User: What is the target, and where does the binder sit?

Advisor: It is a chorismate-binding protein from a Candidatus Bathyarchaeota archaeon, possibly one domain of it. A helical, 94-residue minibinder lies across its strands and adjoining loops, which carry aromatic and positively charged side chains. Every structure and binding effect here is a computational prediction, not a measurement.

User: The target sequence is: MVSCPNCKVKVNPLKEWTYGPKGRKGPTFQVYAFECPNCGLKFRNYLQAGQVKFTLALKEGRFRKVR

The starting binder is: DELRELEEEAIFIIEYYLKRGDLSDFSRELRRLLRELRRAMRRSRRASVRIIREIIRLIRRLYPSESSMSAAVLVVYQPLMAFLRKYEAEKAAQ

This is the structural model for those sequences.
């Protein structure tokens, strides 16, 4: 559950997956995908070691980095 | 368009790791291919797929299997393969 970057409503993830090694040590990106139920914004949080490193949001048909 | 989303995701992840210096084995060639990819994305899906395949080939020349890849290389490689698998699945459904 996170705040929508646009409207600040709390949103639960629709999907999650991981990029990186499976079954061995190493940094991974845990990805959470969201669609805000209030404003409809599609966005994704990319985490390493439990910390969001960047967020991408779909704007005008393209993902853009937001803070 | 899910394919566009996968392409853009892959670019952001590659750029994140290039900035960290984690991809030094092929960073110069990879930076060139990203420039070509952004250009190709403006032309056609087929053009961008050719560049995505070139990036995958570059990685596999140095790391023939996923088990040989470092964590950083895997994090870059997997979004690219997700794109290619999605593209091939959509093409097969036509």
């Amino acid at each position: 559950m996170v705040s929508c970057p646009n409207c600040k409503v709390k949103v639960n993830p629709l999907k999650e997956w991981t990029y990186g090694p499976k079954g061995r040590k190493g940094p991974t990106f845990q990805v959470y995908a969201f669609e805000c139920p209030n404003c409809g914004l599609k966005f994704r949080n990319y985490l390493q070691a439990g910390q969001v490193k960047f967020t991408l949001a779909l704007k005008e048909g393209r993902f853009r980095k937001v803070r | 368009d899910e394919l566009r989303e996968l392409e853009e995701e892959a670019i952001f992840i590659i750029e994140y790791y290039l900035k960290r210096g984690d991809l030094s084995d092929f960073s110069r060639e990879l930076r060139r291919l990203l420039r070509e990819l952004r250009r190709a994305m403006r032309r056609s899906r087929r053009a961008s797929v050719r560049i995505i395949r070139e990036i995958i080939r570059l990685i596999r020349r140095l790391y023939p299997s996923e088990s040989s890849m470092s964590a950083a290389v895997l994090v870059v490689y997997q979004p690219l393969m997700a794109f290619l698998r999605k593209y091939e699945a959509e093409k097969a459904a036509q």

Is binding better after the binder substitutions Y17I and V75Y, or not?

Advisor: Not. It's predicted to be far worse. In helix 1, I17 loses the tyrosine's contacts with target F29 and Q48. In helix 4, Y75 reaches beyond target Y19 and F29 into the loops, but those added contacts bring no net benefit.

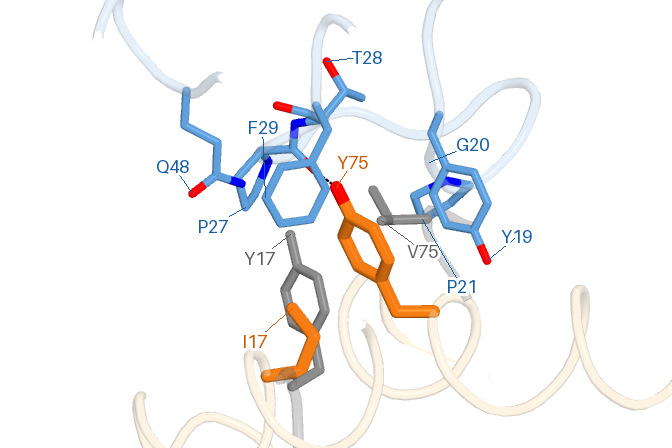
Y17I and V75Y near target Y19, F29 and Q48, with old side chains gray, new ones orange and target residues blue. In every panel, a dashed line is a polar contact in that particular model; the text counts only contacts that most of the models share.

User: Gain, loss or no change from V75A and Q78R?

Advisor: A large predicted loss, with no reliable pose. V75 rests against target Y19 and F29, while Q78 hydrogen-bonds to the target's G20 backbone. Alanine may leave a gap, and arginine may suit this positive surface poorly.

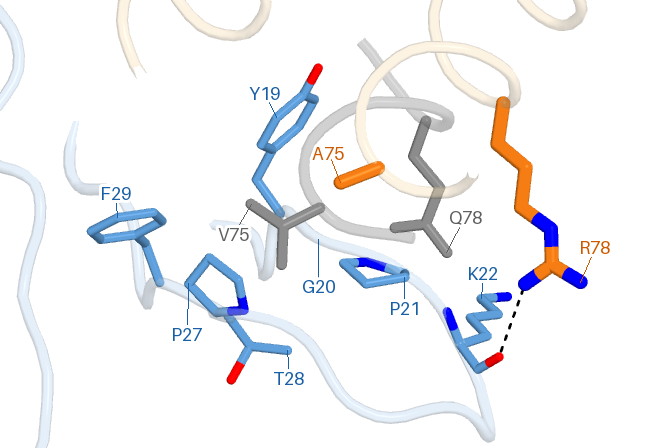
V75A and Q78R near target Y19, G20 and F29.

User: Would E9S with R20H tighten or loosen the grip?

Advisor: Loosen it greatly, in the prediction, leaving the placement uncertain. Binder R20 only grazes target Q48, whereas E9 hydrogen-bonds to target Y19 and Y46 and forms a salt bridge with R44. Short, neutral serine probably cannot sustain that network.

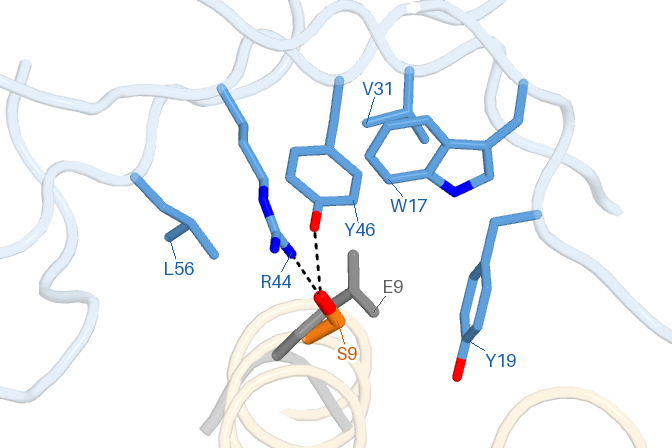
E9S near target Y19, R44 and Y46.

User: F12R with Y16I: good idea or bad idea for binding?

Advisor: Bad idea; predicted binding drops sharply, and no clear pose emerges. Binder F12 lies against target L56 and K65, and Y16 against F29, K53 and F54. Removing both rings plausibly strips helix 1 of broad packing surfaces.

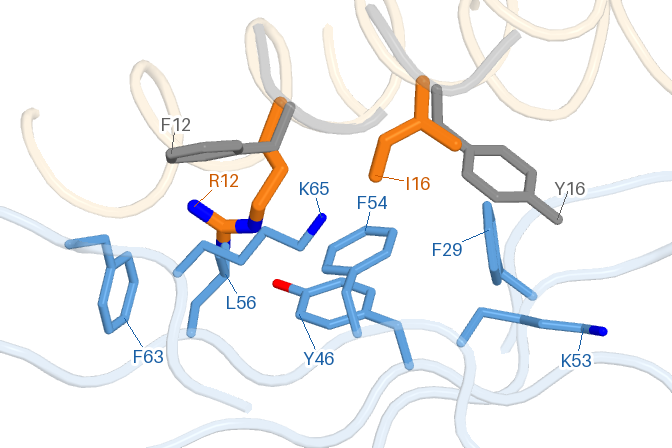
F12R and Y16I laid onto the earlier pose, near target F29, F54, L56 and K65.

User: Say we engineer in Y17T and V75Y. Gain, loss or no real change?

Advisor: A large computed loss, without a dependable pose. Threonine is probably too short to reach target F29 and Q48 as Y17 does, and tyrosine may crowd valine's place beside target Y19.

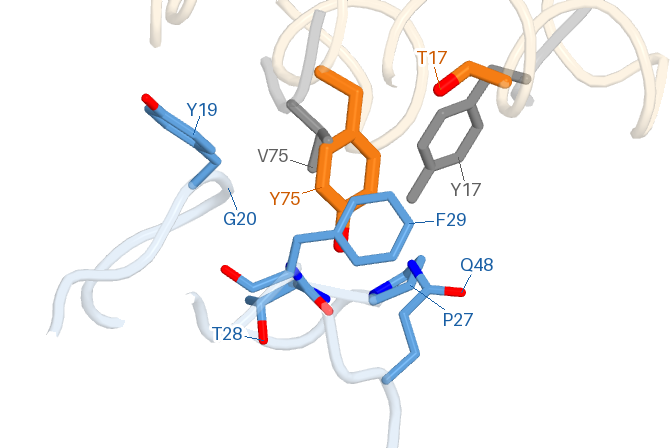
Y17T and V75Y laid onto the earlier pose, near target Y19, F29 and Q48.

User: Is the design with E5D and E9M a weaker or stronger partner?

Advisor: Much weaker, by prediction, and its position is unresolved. Both original glutamates pair with target R44. Aspartate shortens one's reach and methionine removes the other's charge, which could undo that pairing.

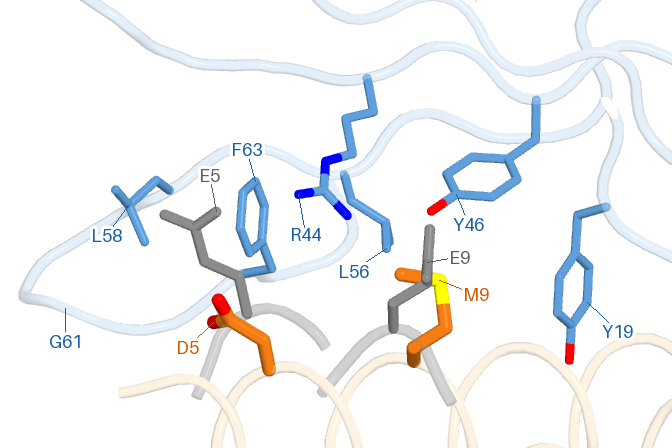
E5D and E9M near target Y19, R44, Y46 and F63.

User: Is binding better after Y16R and E66R?

Advisor: No, it's modelled as far worse, with no trustworthy placement. Y16R removes a ring from target F29 and F54. Binder loop residue E66 bonds to target R24 through its backbone, and an arginine there might repel R24.

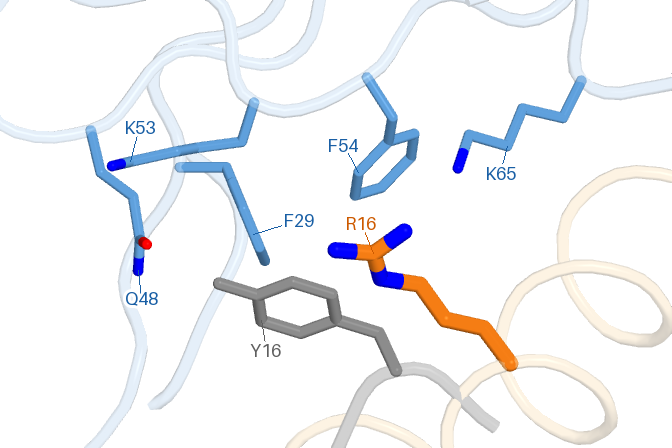
Y16R near target F29, K53 and F54.

User: Gain, loss or no change from E5R and A71P?

Advisor: A large predicted loss. R5 still touches target F63 but loses the salt bridge to R44. P71 keeps target P27 but gives up P21 and G26. Either the reversed charge or proline's constrained backbone could be responsible.

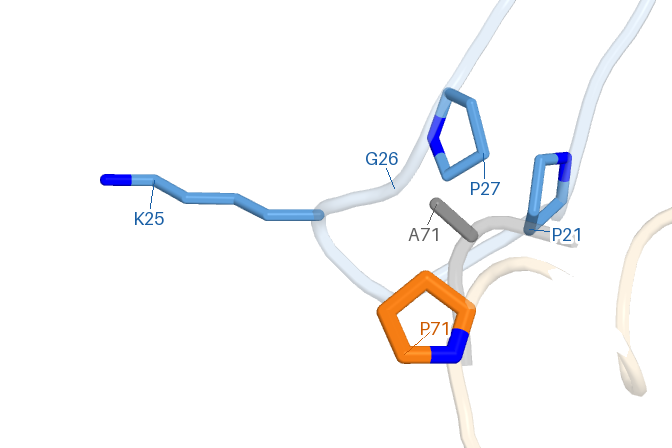
A71P near target P21, G26 and P27.

User: Would A71V with L74I tighten or loosen the grip?

Advisor: Loosen it, as modelled, so the starting design remains the current lead. I74 keeps leucine's contacts with target G20 and P21, but V71 loses P21 and G26. Side chains that branch near the backbone may fit this stretch of helix 4 less well.

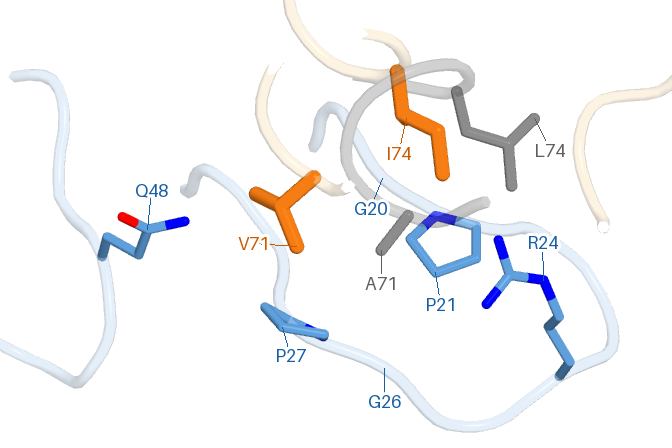
A71V and L74I near target G20, P21 and P27.

User: F12Y with L74V: good idea or bad?

Advisor: Good idea; predicted affinity rises, and this becomes the current lead. Y12 keeps target L56 and K65 and adds F54, while the smaller V74 still meets target G20 and P21. Wider aromatic packing may help, though neither substitution is tested alone.

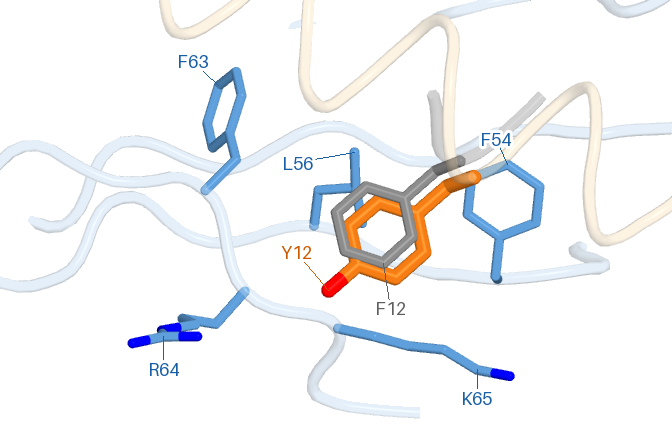
F12Y near target F54, L56 and K65.

User: Say we add E9D and I13L. Gain, loss or no real change?

Advisor: A predicted gain, and both carry forward. D9 preserves the network with target Y19, Y46 and R44, and L13, like isoleucine, meets target Y19 and F29. Elsewhere, binder E2 gains a salt bridge to target K15 and binder R4 a bond to the G61 backbone, while binder Y16 loses Q48 and K53. Helix 1 may be settling differently.

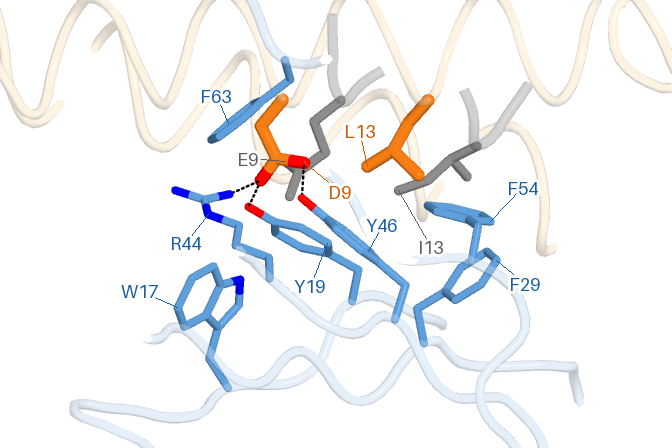
E9D and I13L near target Y19, F29, R44 and Y46.

User: Is the design with Y12W and Q78E a weaker or stronger partner?

Advisor: Far weaker, the prediction suggests, with no settled pose. Tryptophan may be too bulky for Y12's place by target F54, L56 and K65. Glutamate also lacks the amide with which Q78 can donate a hydrogen bond to the target's backbone.

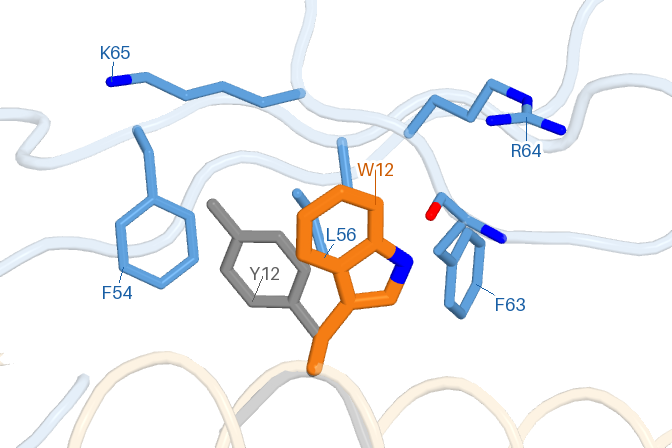
Y12W laid onto the earlier pose, near target F54, L56 and K65.

User: Is binding better after D9E and V75I, or not?

Advisor: Better, yes, as predicted, making this the current lead. The restored E9 keeps aspartate's partners, and I75 adds target G20 to Y19 and F29. Isoleucine's extra carbon may fill spare room, but its effect cannot be separated from that of D9E.

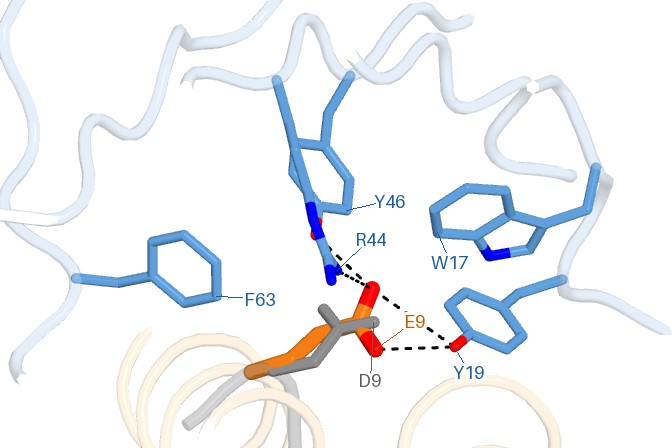
D9E near target Y19, R44 and Y46.

User: Gain, loss or no change from E8Q and V74K?

Advisor: A large computed loss. Q8 retains target R62 and F63, and K74 retains G20 and P21, so local contacts don't explain it. Hydrogen bonds to target G61 and R24 disappear elsewhere, and making the binder more positive may be costly here.

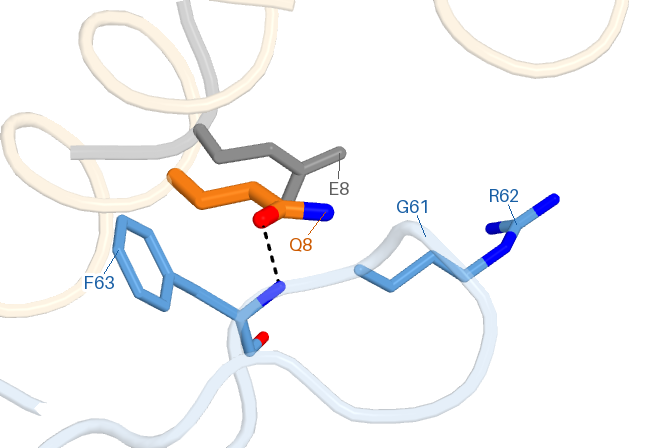
E8Q near target G61, R62 and F63.

User: Would E9Y with A71R tighten or loosen the grip?

Advisor: Loosen it greatly, in the prediction, and the pose changes. Y9 leaves target R44 and Y46 for P21, P27 and F29, while R71 loses alanine's hold on the target prolines. Neither large side chain seems to fit the original arrangement.

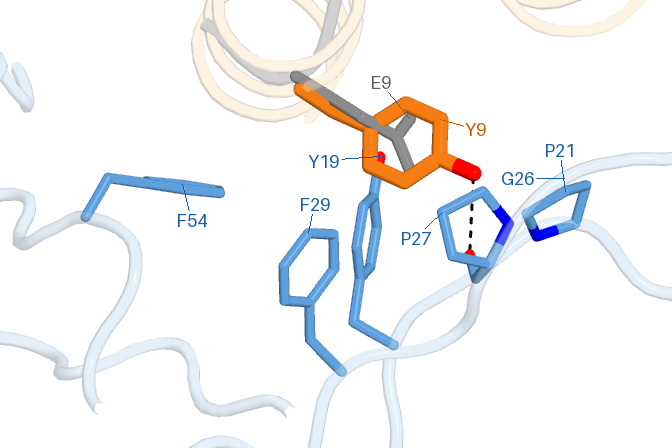
E9Y near target Y19, P21, P27 and F29, with the old binder laid onto the new pose.

User: Y12H with V74L: good idea or bad?

Advisor: Bad idea; expected binding falls steeply, with no convincing pose. Leucine at 74 already fits against target G20 and P21 in the starting design. Suspicion therefore falls on histidine, whose smaller, more polar ring may cover target F54 and L56 poorly.

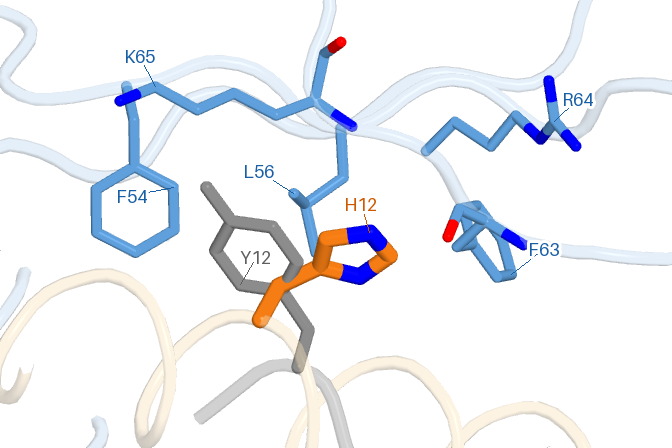
Y12H near target F54, L56 and K65.

User: Say we introduce E9D and M69K. Gain, loss or no real change?

Advisor: A large predicted loss. The binder shifts, D9 loses the network around target R44, and loop position 69 loses its backbone bond to target R24. Aspartate works in an earlier lead, so the cause may be lysine near R24, or a poor match between D9 and I75.

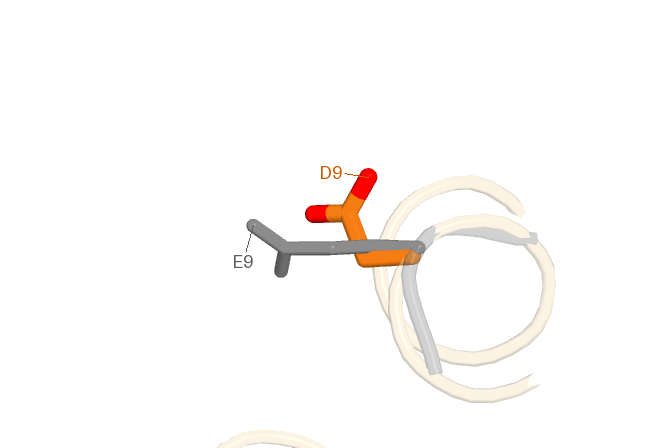
E9D, with the old binder laid onto the new pose and no target residue close enough to draw.

User: Is the design with E66F and Q78R a weaker or stronger partner?

Advisor: Much weaker, as computed, and it cannot be placed reliably. E66F removes a negative charge near target R24, while Q78R puts a positive one where glutamine meets target Y19 and G20. Both plausibly worsen the charge match.

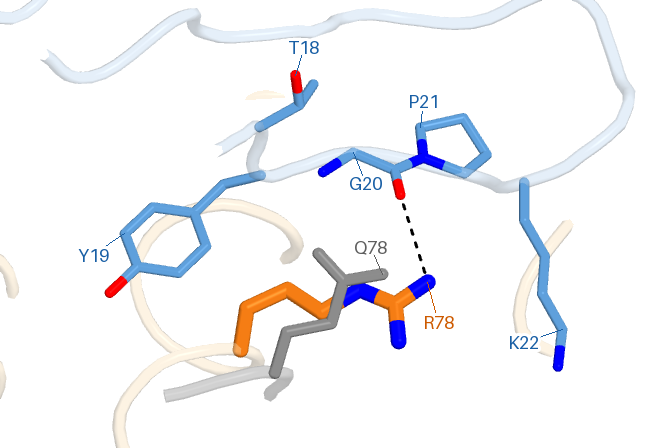
Q78R near target Y19, G20 and K22.

User: Which design is best overall?

Advisor: The one carrying F12Y, I13L, L74V and V75I, predicted to bind far better than the start, with a confidently modelled interface.

Its sequence is: DELRELEEEAIYLIEYYLKRGDLSDFSRELRRLLRELRRAMRRSRRASVRIIREIIRLIRRLYPSESSMSAAVVIVYQPLMAFLRKYEAEKAAQ

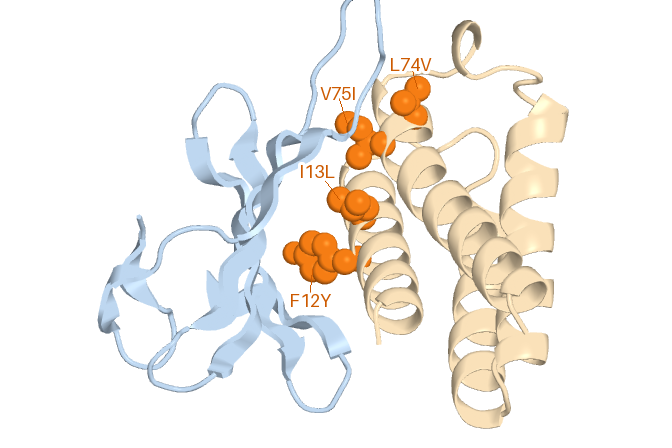
The final complex, with the target pale blue, the binder pale orange and side chains that differ from the start as orange spheres.

User: What does this target want from a binder?

Advisor: On helix 1, the predictions favor acidic residues at 5, 8 and 9, facing target R44, R62 and neighboring aromatics. They favor tyrosines at 12, 16 and 17 and leucine at 13, covering target Y19, F29, F54 and L56.

On helix 4, they favor small A71 against the target prolines, aliphatic V74 and I75 around target G20, and Q78 bonding to its backbone. The binder loop holds target R24 through backbone bonds at 66 and 69.

Because the substitutions come in pairs, these individual preferences are inferences. Overall, the predictions argue against adding positive charge, removing the helix 1 rings, or putting bulky residues at 71 and 75.